Q: How can a small protein grip a site that combines oily side chains with a strand edge whose backbone needs hydrogen-bond partners? The target is structural protein 3 of Pseudomonas phage PAJU2, and the binder has 73 residues.

Target: AKNNVVKAQGTDLYFIDPDTHVVMNAGCITSLSGIDTSIDQIETTCLNETARSYVAGLATPGTATFSINTNPQDPVHIRLLELKNAGVSLDWAVGWSDGTSAPTAVLDSSGEYDFDVPADRSWLLFEGYMNSFSFEFAQNAVVTSSIGIQVSGEPVLIPKSTS

Starting binder: SEIEYDKKKKKFKFEAKNLAEAVKIVQELMKKNEKGGIKKKTLKGEIDYDKKKGVLEVEVEADEWPADIFINN

Modelled complex:
Amino acid sequence: AKNNVVKAQGTDLYFIDPDTHVVMNAGCITSLSGIDTSIDQIETTCLNETARSYVAGLATPGTATFSINTNPQDPVHIRLLELKNAGVSLDWAVGWSDGTSAPTAVLDSSGEYDFDVPADRSWLLFEGYMNSFSFEFAQNAVVTSSIGIQVSGEPVLIPKSTS
Amino acid sequence: SEIEYDKKKKKFKFEAKNLAEAVKIVQELMKKNEKGGIKKKTLKGEIDYDKKKGVLEVEVEADEWPADIFINN
């Protein structure tokens, strides 16, 4: 039995900036809340129960909430707040801890930018707009944030290639 | 630098240029709370971006803090 267990730590949340078309890293995911276990999951032998919980959470009516470790020196938070205030639906990608590669944005045949994800990492892709963005401050300057995303459509799970 | 205390909601309100500045302000608030004898490990906050001013508008919880710690300092 392998060995396809995905570590919870080292999971990243990415989005495509709709104006610059640059892939930005919102942070490392520490937890997901708002999980609904009533939806059908795509069963794969390459993913652990944490990945299945993320897929179920994203398919629920309402909001999936991502808790992320946040670098306060990174200006991505201002950009995320701007996009939240604009109510813009974004493309999001979760990269699992079974790899470290970042995705890129590529122009598709309809003229819209989409993620191009590396095969050496498992991915969960979805669209949605932010409806909440809150923060928790620790005494030692550690900051975590909670991003609530209203997911639209059906998330896509792309397992890491096994060869 | 202008920190307001909303007594009814028990929240501190302030503006910050960016998140790093907000962290510094919150750290100072938490240090004052330690002098008042209450030690919190974390502090929850809400942040909005005011595009017209170019600042973050920050509110942090203060419902367990003695209000007089800041009046006397």

A: The binder pairs its third strand with the backbone of target F135 and F137, while its first helix covers their rings. Every structure and binding verdict here comes from computation, not experiment.

Q: The first candidate changes the binder's T to S at position 42 and D to E at 48. T42 hydrogen-bonds to target E136 and touches A138; D48 grazes target N85. What happens?

A: It is more likely to bind, by the model, and becomes the best design so far. S42 keeps threonine's contacts, and E48 grazes target K84 and N85. Binder K41 gains a backbone bond to target Q139, while binder A20 loses one to target P72. Longer strand pairing may help, though neither substitution is isolated.

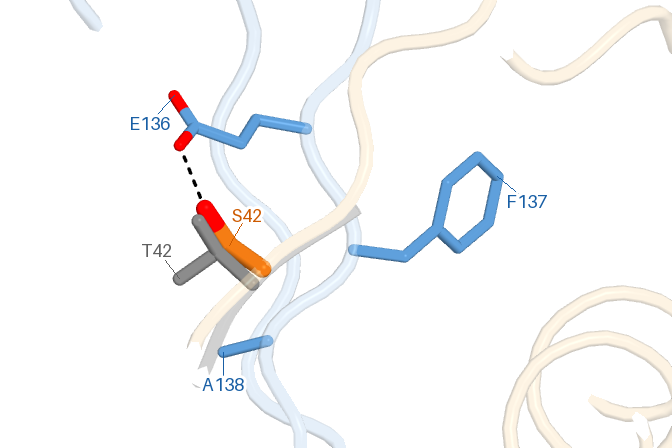
T to S at position 42 (old gray, new orange) beside target E136, F137 and A138 (blue). Dashes in these pictures mark polar contacts in a single prediction; the discussion ignores those that don't recur across predictions.

Q: What about L to Y at position 19, V to F at 26 and L to F at 56? L19 touches target P72, H77 and F137, V26 meets F137, and L56 brushes the target helix.

A: The model finds binding far less likely and cannot place the binder reliably. Three added rings may overcrowd the interface.

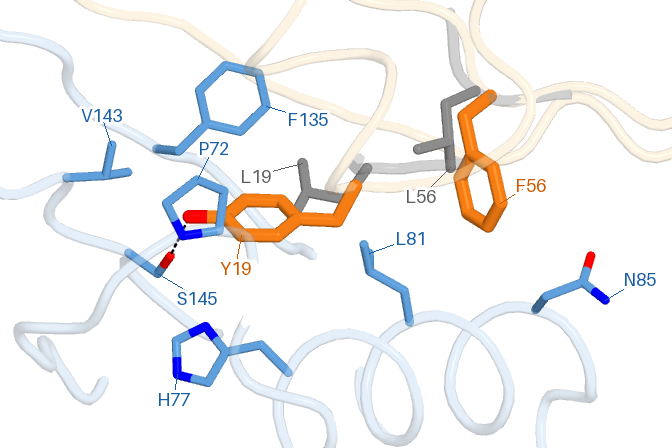
L to Y at position 19 and L to F at 56, overlaid near target P72, H77 and L81.

Q: And going smaller, with V to A at positions 23 and 26 and I to V at 47? Both valines touch target F137, V23 also meets target P72 and A141, and I47 contacts target L81 and F135.

A: Predicted binding is about as likely, so nothing is kept. Both alanines still reach F137, but A23 loses P72 and V47 loses L81. New packing by binder L19 may compensate.

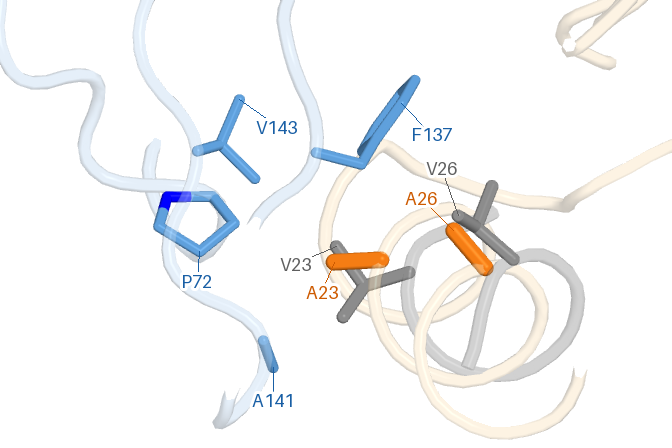
V to A at positions 23 and 26, near target P72, F137 and A141.

Q: Suppose S becomes I at position 42, I becomes V at 47 and Y becomes W at 49? S42 bonds to target E136, I47 touches target L81 and F135, and Y49 rests on target I78, L81 and E82.

A: This candidate is less likely to bind, by the model. W49 adds hydrogen bonds to target E82 and N85, but I42 cannot bond to E136 and V47 loses L81. The losses may outweigh the gains.

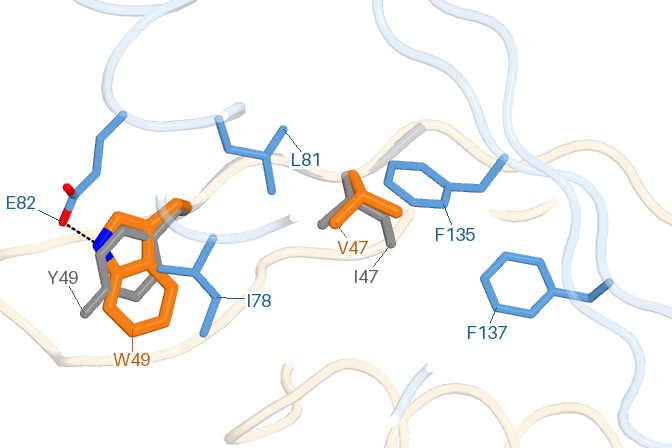
Y to W at position 49 and I to V at 47, near target L81, E82 and F135.

Q: How do I to L at position 3, G to D at 45 and N to E at 72 fare? Only G45 has steady contact, a backbone bond to target F135.

A: Binding becomes far less likely in the model, with no dependable pose. Aspartate may disturb strand pairing by adding bulk and charge.

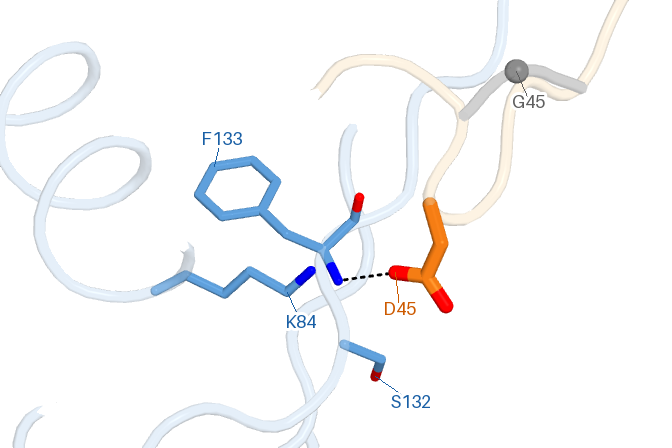
G to D at position 45, overlaid near target K84, S132 and F133.

Q: What if G to D at position 45 comes with I to K at 25 and L to V at 56? I25 has no steady contact, and L56 skims the target helix.

A: The model rates it less likely to bind. The binder shifts, with D45 forming a salt bridge to target K84 and pairing with target F133 instead of F135. The salt bridge apparently cannot repay the displacement.

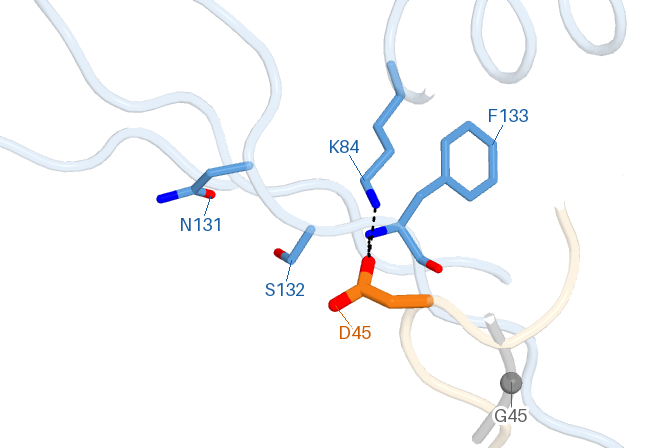
G to D at position 45, overlaid near target K84, N131 and F133.

Q: Consider M to L at position 30, S to T at 42 and I to K at 71. M30 touches target A138 and Q139, S42 bonds to target E136, and I71 has no steady partner.

A: The modelled chance of binding hardly moves, and the candidate is set aside. L30 loses A138, while T42 keeps the E136 bond, suggesting that either hydroxyl side chain serves.

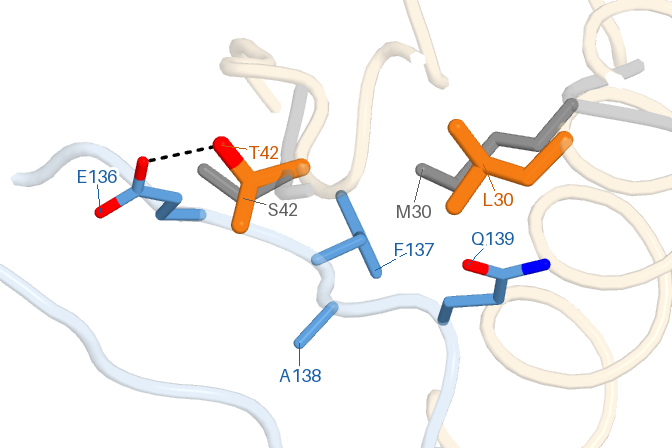
S to T at position 42 and M to L at 30, near target E136, A138 and Q139.

Q: What of Q to I at position 27, I to F at 47 and Y to W at 49? Q27 bonds to target Q139's backbone, while I47 and Y49 share target L81.

A: By the model, it is far less likely to bind. F47 reaches target F137 and W49 bonds to target E82, but binder I27 and K41 lack the Q139 bonds, and binder V60 leaves F137. Larger rings may displace useful contacts.

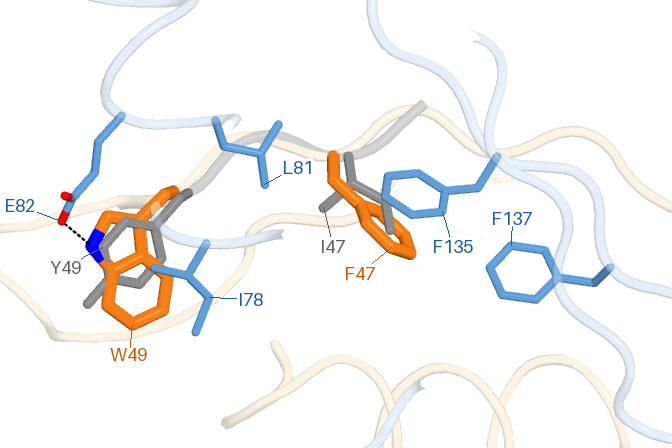
Y to W at position 49 and I to F at 47, near target L81, E82 and F137.

Q: And L to F at position 19, V to I at 23 and G to D at 45? L19 and V23 cover target P72 and F137; G45 pairs with target F135.

A: Predicted binding is far less likely, and no trustworthy pose emerges. Every candidate with D45 has fallen behind, though helix crowding may contribute here.

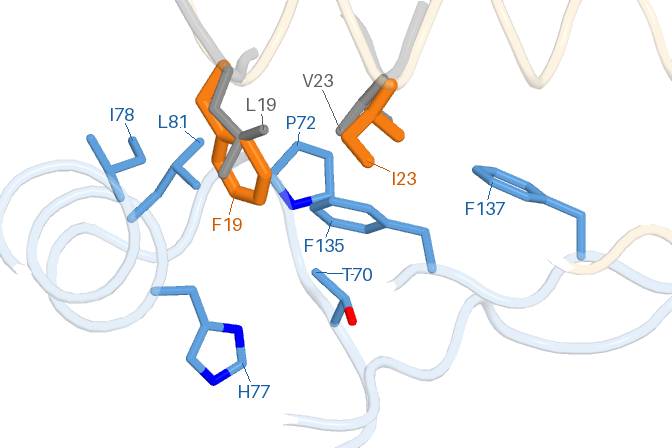
L to F at position 19 and V to I at 23, overlaid near target P72, F135 and F137.

Q: What follows from V to Y at position 23 and K to N at 44? V23 sits against target P72, F137 and A141, and K44 against target E136.

A: The computed likelihood of binding drops sharply. Y23 bonds to the backbone of target A138 and A141 but leaves P72, and N44 only grazes E136. Binder Q27 loses its contacts, perhaps pushed aside by the ring.

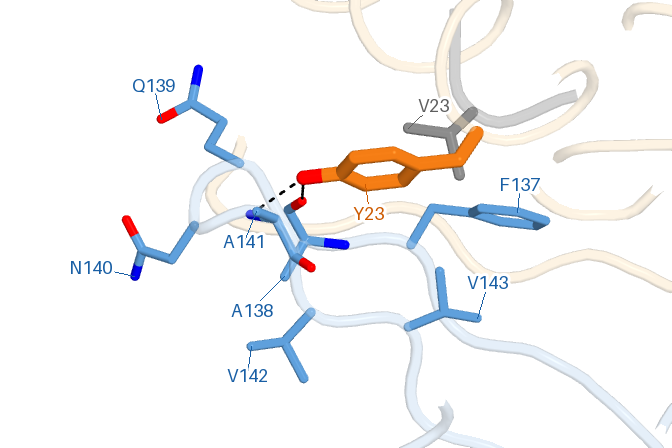
V to Y at position 23, near target F137, A138 and A141.

Q: Take M to T at position 30, E to N at 46 and V to Y at 58. M30 meets target A138 and Q139, E46 touches target S134, and V58 brushes target F137.

A: That is far less likely to bind, by the model. With no reliable pose, contacts cannot explain why.

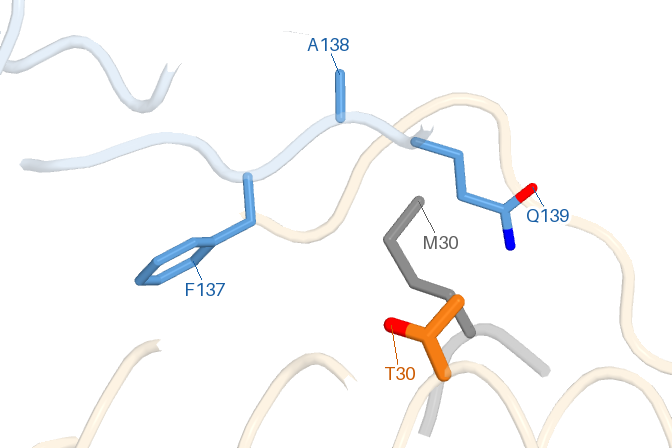
M to T at position 30, near target F137, A138 and Q139.

Q: How about K to P at position 39, K to V at 40 and V to L at 60? K39 lacks steady contact, K40 grazes target Q139, and V60 touches target F137.

A: The model makes this slightly more likely to bind, and all three carry forward. Their own contacts stay similar, but binder A22 and I47 now also reach F137, suggesting a snugger pocket around its ring.

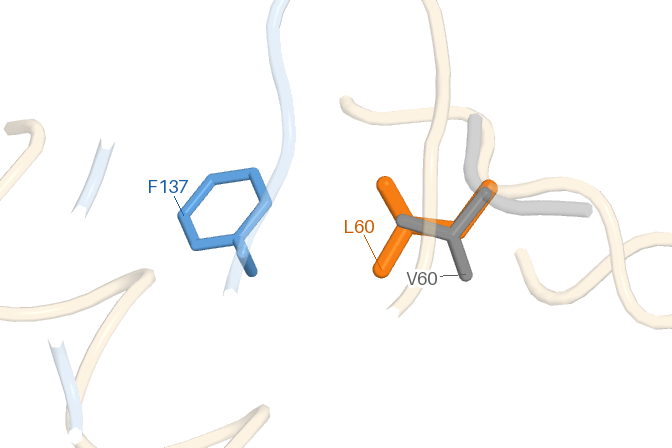
V to L at position 60, beside target F137.

Q: What about V to A at position 26, D to I at 63 and D to G at 68? Only V26 has a steady partner, target F137.

A: Binding is far less likely, the model predicts. A26 keeps F137, but binder L19 and A22 lose it. Glycine might loosen the second helix, though the cause is uncertain.

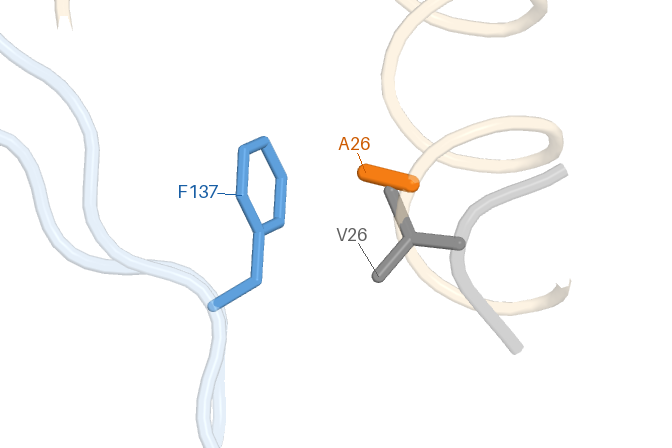
V to A at position 26, beside target F137.

Q: And V to A at position 26 with L to I at 29 and E to N at 34? V26 touches target F137, L29 has no steady contact, and E34 hydrogen-bonds to target Q139.

A: Slightly more likely to bind by the model, this becomes the best design so far. A26 retains F137, and N34 only brushes Q139, but binder V40 gains a backbone bond to Q139. That exchange may explain the edge.

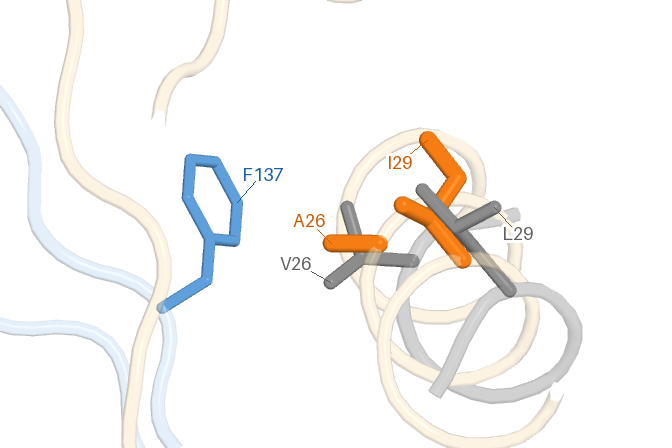
V to A at position 26 and L to I at 29, with target F137.

Q: What do G to L at position 36, D to I at 63 and W to Y at 65 do? None of these loop residues steadily touches the target.

A: They leave modelled binding about as likely and are not kept. Y65 just reaches target Q139, while the others stay clear. I63 seems tolerable, which casts suspicion on G68 in the earlier drop.

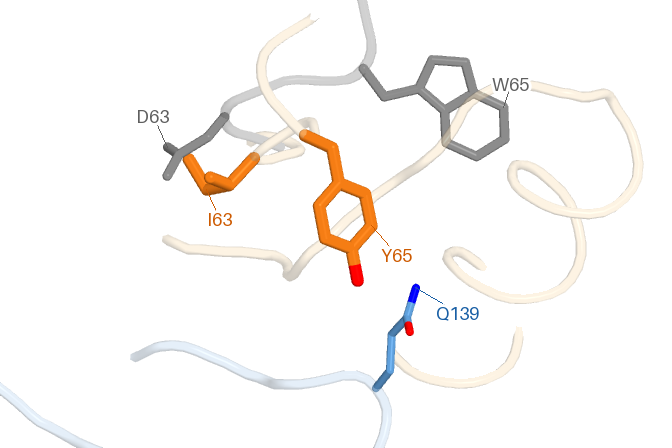
W to Y at position 65 and D to I at 63, overlaid with target Q139.

Q: Suppose L becomes V at position 19, V becomes F at 23 and G becomes F at 45? L19 and V23 share target P72 and F137, and G45 pairs with target F135.

A: The model judges binding far less likely and settles on no convincing pose. The rings probably obstruct close approach, while valine shortens the reach of position 19.

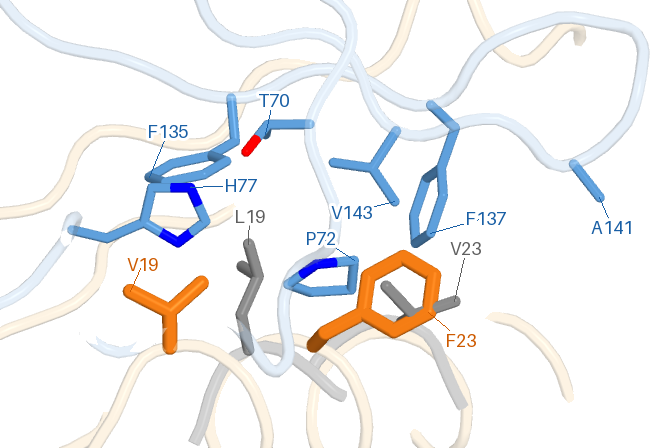
L to V at position 19 and V to F at 23, near target P72, F135 and F137.

Q: How do V to A at position 23, Q to N at 27 and A to P at 62 compare? V23 touches target P72, F137 and A141, Q27 bonds to target Q139, and A62 lacks steady contact.

A: The candidate is less likely to bind, by the model. A23 loses P72, N27 bonds to target N140's backbone instead, and binder V40 loses its Q139 bond. Binder D63 also nears target E136, which may add repulsion.

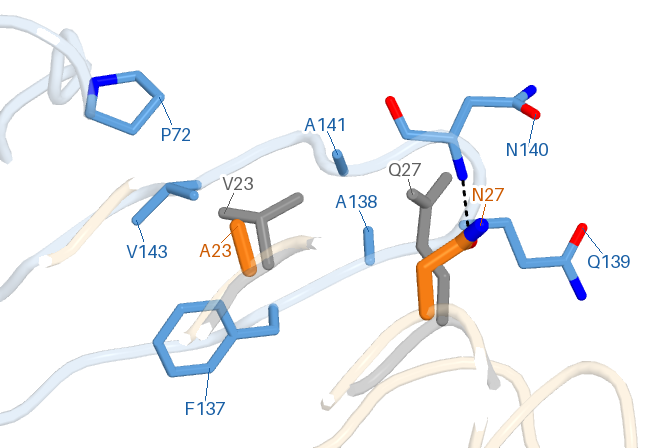
V to A at position 23 and Q to N at 27, near target P72, Q139 and N140.

Q: And V to I at position 23, L to V at 43 and K to N at 51? V23 has those same partners, L43 pairs with target F137's backbone, and K51 grazes target E82.

A: Binding is predicted to be far less likely. I23 trades target A141 for V143, and V43 keeps its backbone bond and presses on F137, which binder A22 and I47 lose. Small changes in shape may distort the pocket.

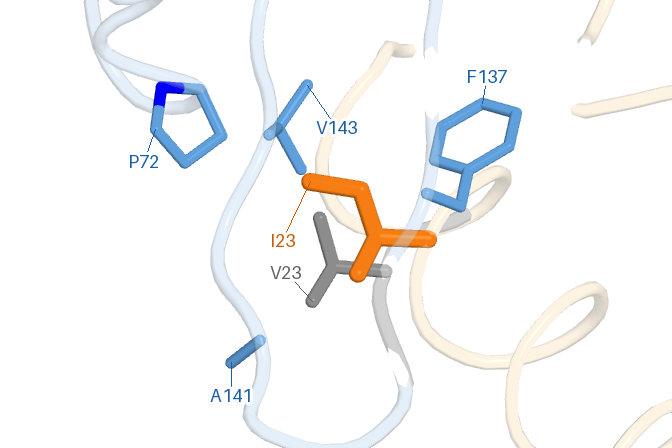
V to I at position 23, near target P72, F137 and V143.

Q: Which design comes out best overall?

A: It carries S42, E48, P39, V40, L60, A26, I29 and N34. By the model it is far more likely to bind than the start, with moderate confidence in its interface.

Final binder: SEIEYDKKKKKFKFEAKNLAEAVKIAQEIMKKNNKGGIPVKSLKGEIEYDKKKGVLEVELEADEWPADIFINN

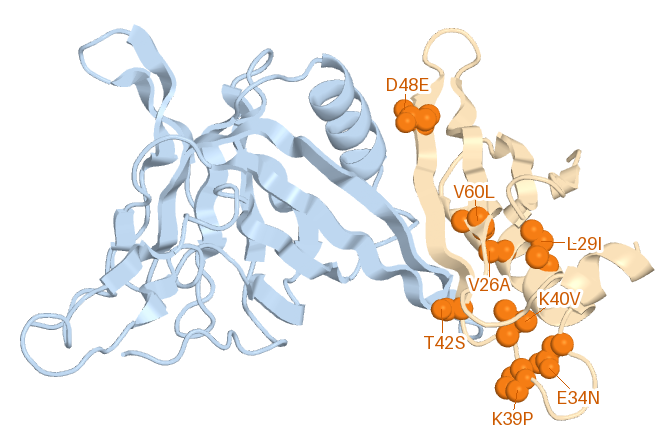
The final complex, with the target pale blue, the binder pale orange and the changed side chains as orange spheres.

Q: What does this target want from a binder?

A: The predictions favor strand pairing through binder L43 and G45, and a fitted hydrophobic pocket for target F137, built from binder L19, A22, V23, A26, I47 and L60. At the rim, they favor a hydroxyl at position 42 for target E136, hydrogen bonds from binder Q27 and the V40 backbone to target Q139, and binder Y49 against the target helix.

They disfavor candidates that replace G45, enlarge V23 or add aromatic rings around the pocket. Because the substitutions come in groups, each of those warnings is an inference.